# Recognition of a DUF7689 domain by a nanobody

The target is a DUF7689 domain-containing protein from Hyphomicrobiales.

Target sequence: MDDQFKDYFPKLTDVEKKKTSEIDPKYNCIAWAFRDTTRHWWPNQRRSYWPHQVAGKSTLEAFQEWFAADGWEETTNTKLELGYEKVALFAKEGVPTHAARLLDTGLWTSKLGQHIDISHAIEELDGPQYGAVLKVYRKLRRE

Starting nanobody, numbered sequentially: DVQLVESGGGLVQPGGSLRLSCAASESISRFFSMAWYRQGPGEQRELVAVISDKGTPYYADSVKGRFTISRDNAKNMVYLLMSNLRPEDTAVYYCNRGDFPPWGQGTQVTVSS

Predicted starting complex, target first:
């Protein structure tokens, strides 16, 4: 098995079995975490979408303000909680790098760069590419 | 790590053409796309074109109809054919594995009227 993702994610194994999409460059990891497959999301980036104001804000502040404005609250619990959606924000030294979304299975889903989507355990993406989870956010699922 | 070396840049007049090349030091996994990015003076790096493992291309709106991305998997090469070049296409062009390091040195394209 060719698993060049190990260069970026030392704990990630069996990528072929975890692949959940074909390569699709129309969206990035942040868009995918918020269920948008049509565009790239990033604060303060040309040609990227951001759903909230970013003027004069650091990248981390932009994420924090967006999460708050969209009704998310912080949690330390990375496990499935019935009735809640969750997003995990990864960072290196406080600088956001990635977001993953919790699945109903208790696993997480991530868009890896301009490559594939995968289903994974939260710790599998720890490493040099994304750092580690900085914050987990939860939001009550709408019925 | 996979090393990526860009070449083929240069000075060209508006309306001209250039073909950029990207040589990879080893084969690229079927789970990775290859992409061209560019960065103009004082600007952020932006996506230009992506090609999937199966050869399916995707283009930024600003270059659709003018640029063509292609790949030769047997040679570990990725190409960007740029036609009808405009002054706003002036930038350093980078080949990359879909926003994942490492980044090469890039190749300068200058479109001068």
């Amino acid at each position: 098995m060719d698993d060049q993702f190990k260069d970026y994610f030392p704990k990630l194994t069996d990528v072929e079995k975890k692949k959940t999409s074909e390569i699709d460059p129309k969206y990035n990891c942040i868009a995918w975490a918020f269920r948008d497959t049509t565009r790239h999301w990033w604060p303060n980036q040309r040609r990227s979408y951001w759903p909230h104001q970013v003027a004069g804000k650091s990248t981390l502040e932009a994420f924090q303000e967006w999460f708050a404005a969209d009704g998310w609250e912080e949690t330390t619990n990375t496990k499935l909680e019935l009735g809640y959606e969750k997003v995990a924000l990864f960072a290196k030294e406080g600088v956001p790098t990635h977001a993953a979304r919790l699945l109903d299975t208790g696993l997480w889903t991530s868009k890896l760069g301009q490559h594939i989507d995968i289903s994974h355990a939260i710790e599998e993406l720890d490493g040099p590419q994304y750092g580690a989870v900085l914050k987990v956010y939860r939001k009550l699922r709408r019925e | 790590d996979v090393q990526l070396v860009e070449s083929g840049g240069g000075l060209v007049q508006p309306g001209g053409s250039l073909r950029l090349s990207c040589a990879a030091s080893e084969s690229i996994s079927r789970f990775f796309s290859m992409a061209w990015y560019r960065q103009g003076p004082g600007e952020q790096r932006e996506l230009v074109a992506v090609i999937s493992d199966k050869g399916t291309p995707y283009y930024a709106d600003s270059v659709k109809g003018r640029f063509t991305i292609s790949r030769d998997n047997a040679k570990n090469m990725v190409y960007l054919l740029m036609s009808n070049l405009r002054p706003e296409d002036t930038a350093v062009y980078y080949c990359n594995r879909g926003d994942f390091p490492p980044w090469g040195q890039g190749t300068q394209v200058t479109v001068s009227s």

No experiment stands behind these structures or binding outcomes; all are predictions.

(1) Predicted effect on affinity of the swaps S29N, V50F and G98Y: strongly detrimental. In the incumbent, here the starting nanobody, S29 hydrogen-bonds to target Q4, V50 rests on target P25, and G98 pairs backbone to backbone with target Q114. The variant cannot be placed reliably. Tyrosine may crowd a close approach that glycine permits.

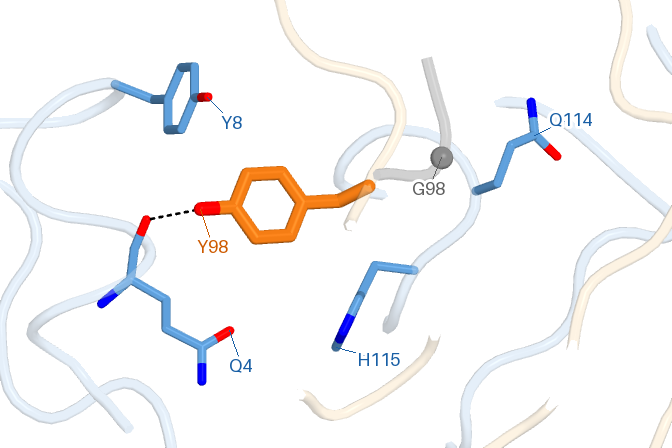
G98Y near target Q4, Y8, Q114 and H115, with the old side chain gray, the new one orange and target residues blue. The close-ups each come from a single predicted structure, whose polar contacts are dashed; the description keeps to bonds found in a majority of the models.

(2) K54N, F100E and P101T are expected to weaken the complex greatly. The incumbent's K54 forms a salt bridge with target E22, F100 nestles among target F5, Y8, F9, L112 and H115, and the P101 backbone hydrogen-bonds to target Y8. No dependable binding mode emerges, plausibly because glutamate brings charge into a largely nonpolar pocket.

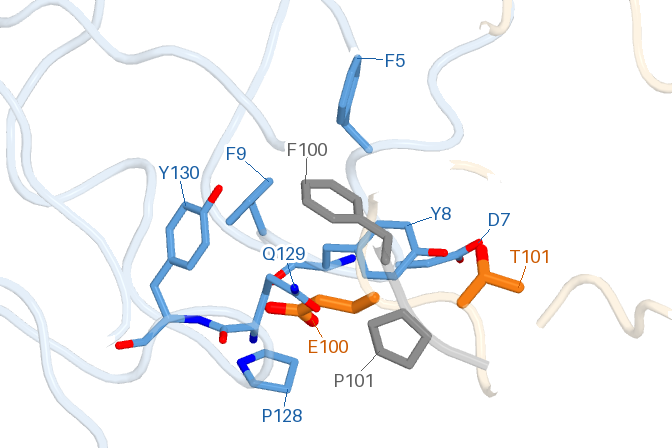
F100E and P101T, overlaid on the incumbent's pose, near target F5, Y8, F9 and Q129.

(3) The complex bearing E26Y, F32M and F100E is likely far looser than the incumbent's. Binder E26 only grazes target Q4, but F32 lies against target Q4, F5, Y8 and H115. The variant's position is uncertain, and removing both phenylalanine rings probably costs much of the aromatic packing.

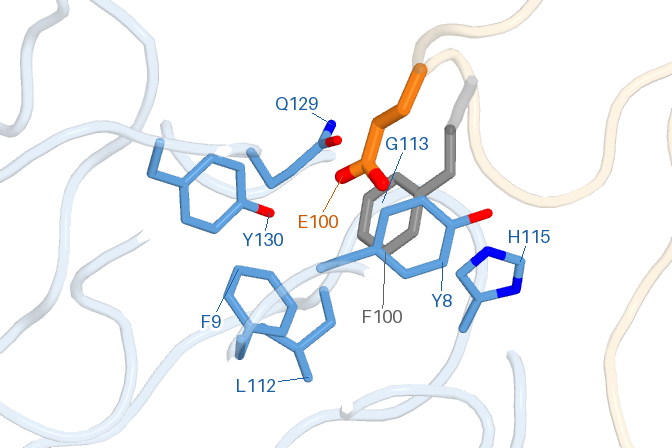
F100E, overlaid on the incumbent's pose, near target Y8, F9, L112 and H115.

(4) With F31N, Y58S and F100L, the nanobody is predicted to bind far more loosely. The incumbent's F31 contacts target F5, V15 and I116, while Y58 covers target P25 and K26. Leucine keeps position 100 hydrophobic, yet the variant has no reliable placement. Any of the lost rings could be responsible.

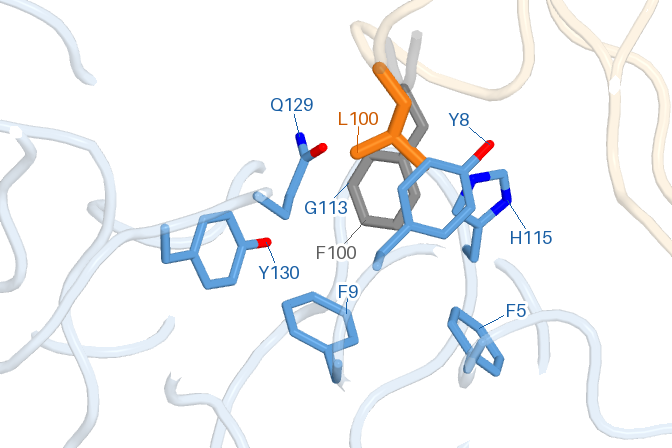
F100L, overlaid on the incumbent's pose, near target F5, Y8, F9 and H115.

(5) Computed effect on affinity of E26D, S29V and S52A: strongly detrimental. In the incumbent's CDR1, E26 brushes target Q4 and S29 bonds to it through the backbone; in CDR2, S52 touches target I23. The variant finds no clear pose, and these modest contacts do not explain so large a loss.

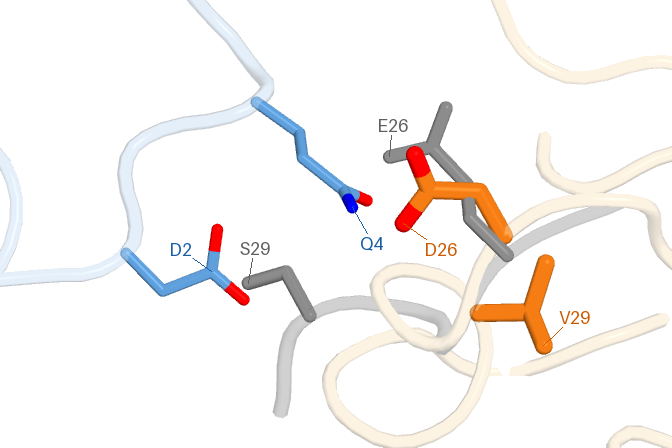
E26D and S29V, overlaid on the incumbent's pose, near target D2 and Q4.

(6) S33N, D53Q and R97Q are expected to weaken the complex severely. The incumbent's S33 hydrogen-bonds to target Q114 and H115, and R97 to target Q4, Y8 and H115. Neutralizing binder D53 should ease repulsion from target E22, but disturbing those bonds may cost more. The new contacts cannot be assigned.

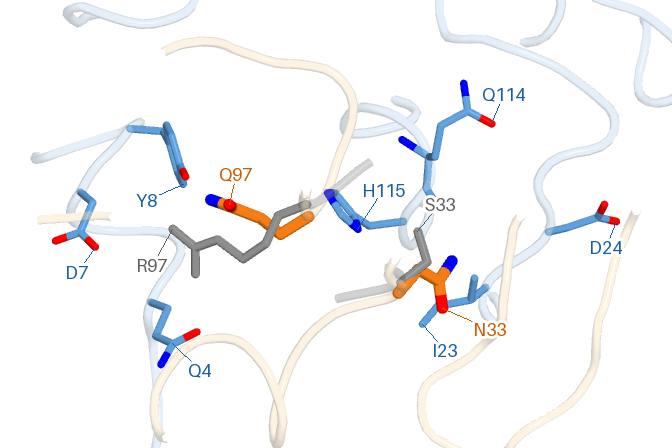
S33N and R97Q, overlaid on the incumbent's pose, near target Q4, Y8, Q114 and H115.

(7) The complex formed with D53F, G98H and P102I is likely much looser than the incumbent's. Binder D53 lies against target I23, and P102 scarcely reaches target Y8. The variant's orientation is unresolved. As in variant 1, a ring replaces G98, suggesting that bulk obstructs backbone pairing with target Q114.

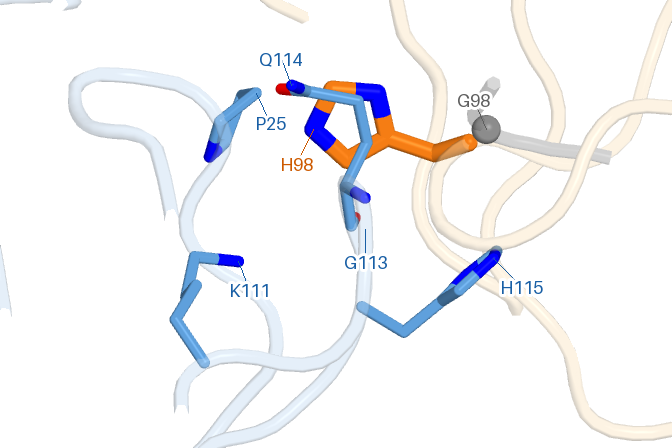
G98H, overlaid on the incumbent's pose, near target G113, Q114 and H115.

(8) The variant carrying S29N, R30K and F32T is a far looser binder in prediction. N29 makes no lasting contact, and K30 merely brushes target Q4 where R30 had a salt bridge with target E16. T32 trades broad aromatic packing for a hydrogen bond to target Q4. Nearby, binder S27 loses its bond to that glutamine, and F31 leaves target F5 and V15. Little seems to compensate for CDR1's lost contacts.

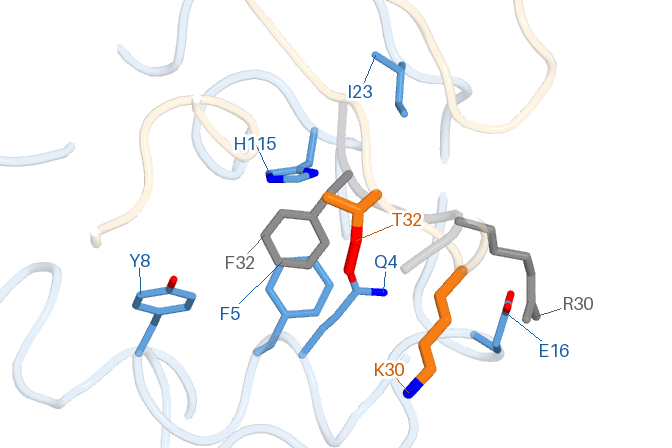
F32T and R30K near target Q4, F5, Y8, E16 and H115.

(9) Modelled effect on affinity of V50F, K54Y and R97I: strongly detrimental. Tyrosine cannot reproduce K54's salt bridge with target E22, isoleucine lacks R97's side-chain hydrogen-bond donors, and phenylalanine adds bulk beside target P25. Without a trustworthy pose, each is only a possible cause. The starting nanobody remains the incumbent.

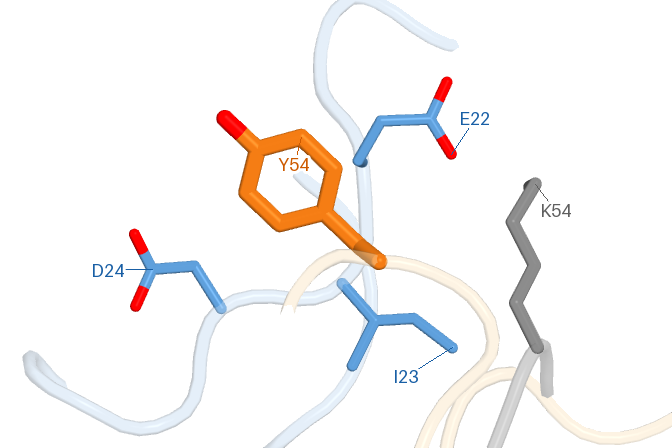
K54Y, overlaid on the incumbent's pose, near target E22, I23 and D24.

(10) I28S, S29N and Y59D are expected to strengthen the complex. None of the new residues steadily touches the target: positions 28 and 29 give up target Q4, and Y59 had no regular partner. Elsewhere, binder S33 gains packing against target H115, while framework Q44 and L47 settle against target Q45 and Q114, respectively. Binder S27 and F31 lose the same contacts as in variant 8, so those appear dispensable. The benefit may come from a reseating of the nanobody, though no single swap can be credited. This variant becomes the incumbent.

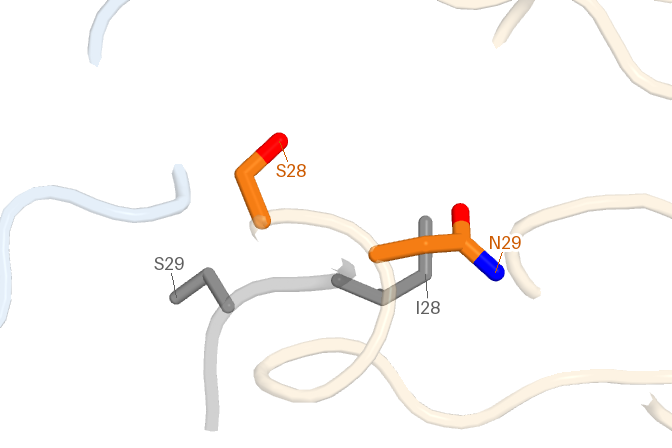
S29N and I28S, with the old binder overlaid on the new pose and no target residue close enough to draw.

(11) The complex bearing F31M, S33T and S52N is likely tighter than the incumbent's. Binder F31 by now only skims target Q4, whereas M31 rests against target D3. T33 keeps serine's hydroxyl and its hydrogen bond and packing with target H115, and adds a backbone bond to target Q4. N52, like S52, hardly meets target I23. The gains apparently outweigh binder F32's lost contact with target Y8, and all three swaps pass into the new incumbent.

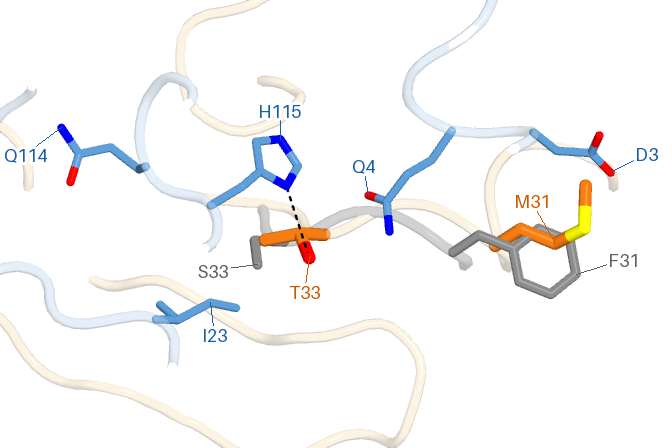
S33T and F31M near target D3, Q4 and H115.

(12) With Y58M, F100V and P101L, the nanobody is predicted to bind far more loosely. The incumbent's Y58 covers target I23 and P25, F100 occupies the aromatic pocket, and P101 lies against target Y8. No convincing arrangement emerges. Valine may underfill the pocket, and leucine lacks proline's restraint on the loop.

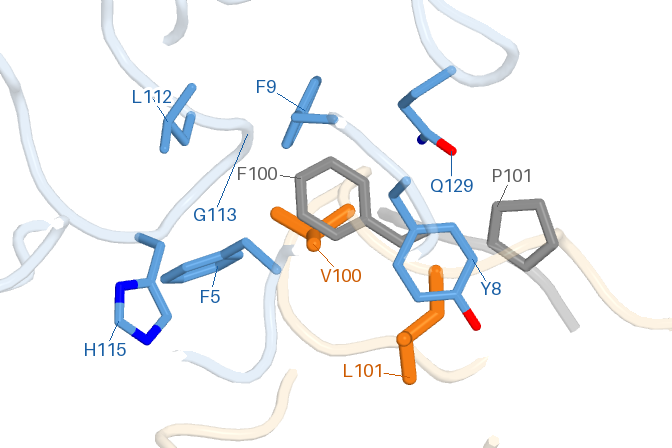
F100V and P101L near target F5, Y8, F9 and L112.

(13) Predicted effect on affinity of T33H, F100Y and P101D: strongly detrimental. The incumbent's T33 and F100 both engage target H115, and P101 adjoins target Y8. The variant's placement is doubtful. Histidine may be too large, the tyrosine hydroxyl hard to bury, or aspartate ill suited to an aromatic neighbor.

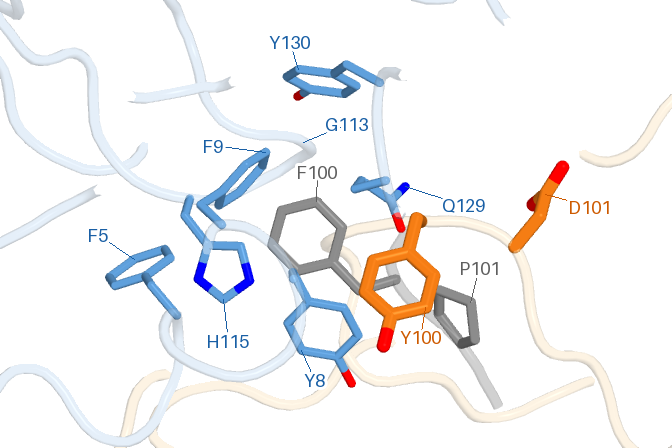
F100Y and P101D, overlaid on the incumbent's pose, near target Y8, F9, H115 and Q129.

(14) T33S, D99F and P101G are expected to weaken the complex greatly. Binder D99 only lightly touches target G113, Q114 and Q129, and the variant's contacts are undetermined. Serine served at position 33 in earlier incumbents, so suspicion falls more on CDR3, where added bulk and flexibility now flank F100.

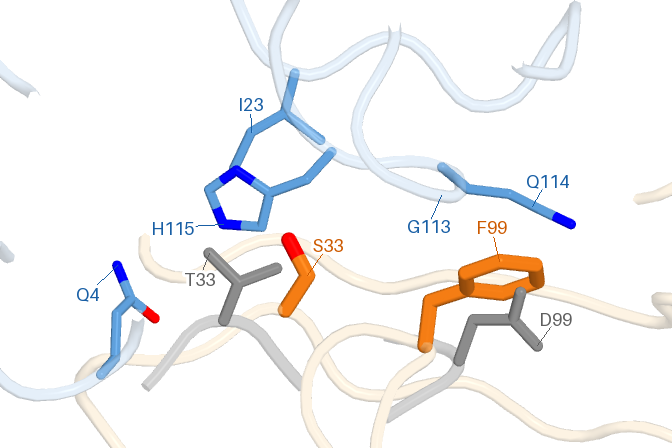
D99F and T33S near target Q4, G113, Q114 and H115.

(15) The complex formed with V50I, R97L and F100Y is likely far looser than the incumbent's. Binder V50 sits against target I23, and R97 hydrogen-bonds to target Y8. The variant has no settled pose. Leucine cannot supply that bond, and tyrosine again adds a hydroxyl to the pocket; either could contribute. The incumbent stands.

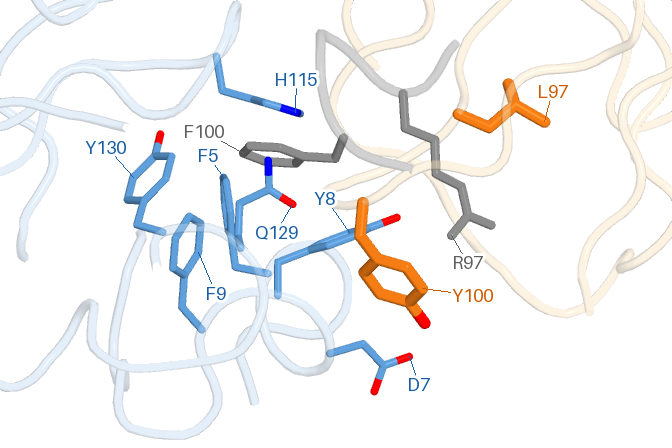
F100Y and R97L, overlaid on the incumbent's pose, near target F5, Y8, F9 and H115.

The best design is variant 11, which carries I28S, S29N, F31M, S33T, S52N and Y59D and is predicted to bind far better than the starting nanobody.

Final sequence: DVQLVESGGGLVQPGGSLRLSCAASESSNRMFTMAWYRQGPGEQRELVAVINDKGTPYDADSVKGRFTISRDNAKNMVYLLMSNLRPEDTAVYYCNRGDFPPWGQGTQVTVSS

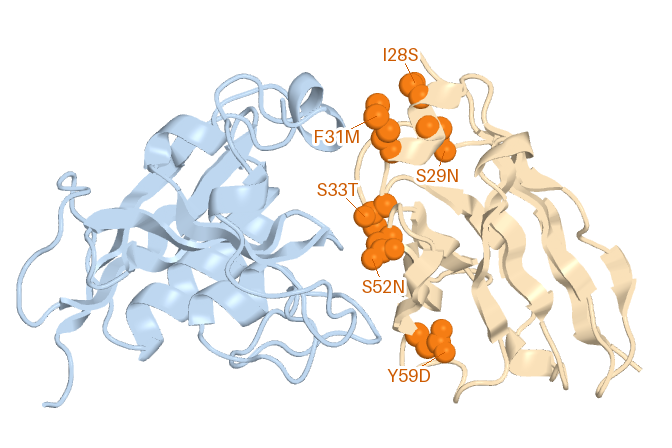
The final complex, with the target pale blue, the binder pale orange and side chains that differ from the start as orange spheres.

The predictions favor an intact CDR3 core. Binder R97 hydrogen-bonds to target Y8 and H115, G98 pairs with the backbone of target Q114, F100 fills the pocket around target F5, Y8, F9 and L112, and P101 leans on target Y8. Every variant altering this core fares far worse, although no swap is tested alone.

CDR1 allows more change. The favored combination has methionine at 31 against target D3, phenylalanine at 32 against target Q4, and a small hydroxyl-bearing residue at 33 for target H115. Further out, binder L47, V50 and Y58 offer nonpolar surface to the patch of target I23 and P25. Framework E43 and E46, never varied, form salt bridges with target R46 and R47, and binder Q44 hydrogen-bonds to target Q45.

The predictions disfavor variants with rings at binder positions 33 or 98, a charged, smaller or hydroxylated replacement for F100, or the loss of F32, Y58, R97 or P101.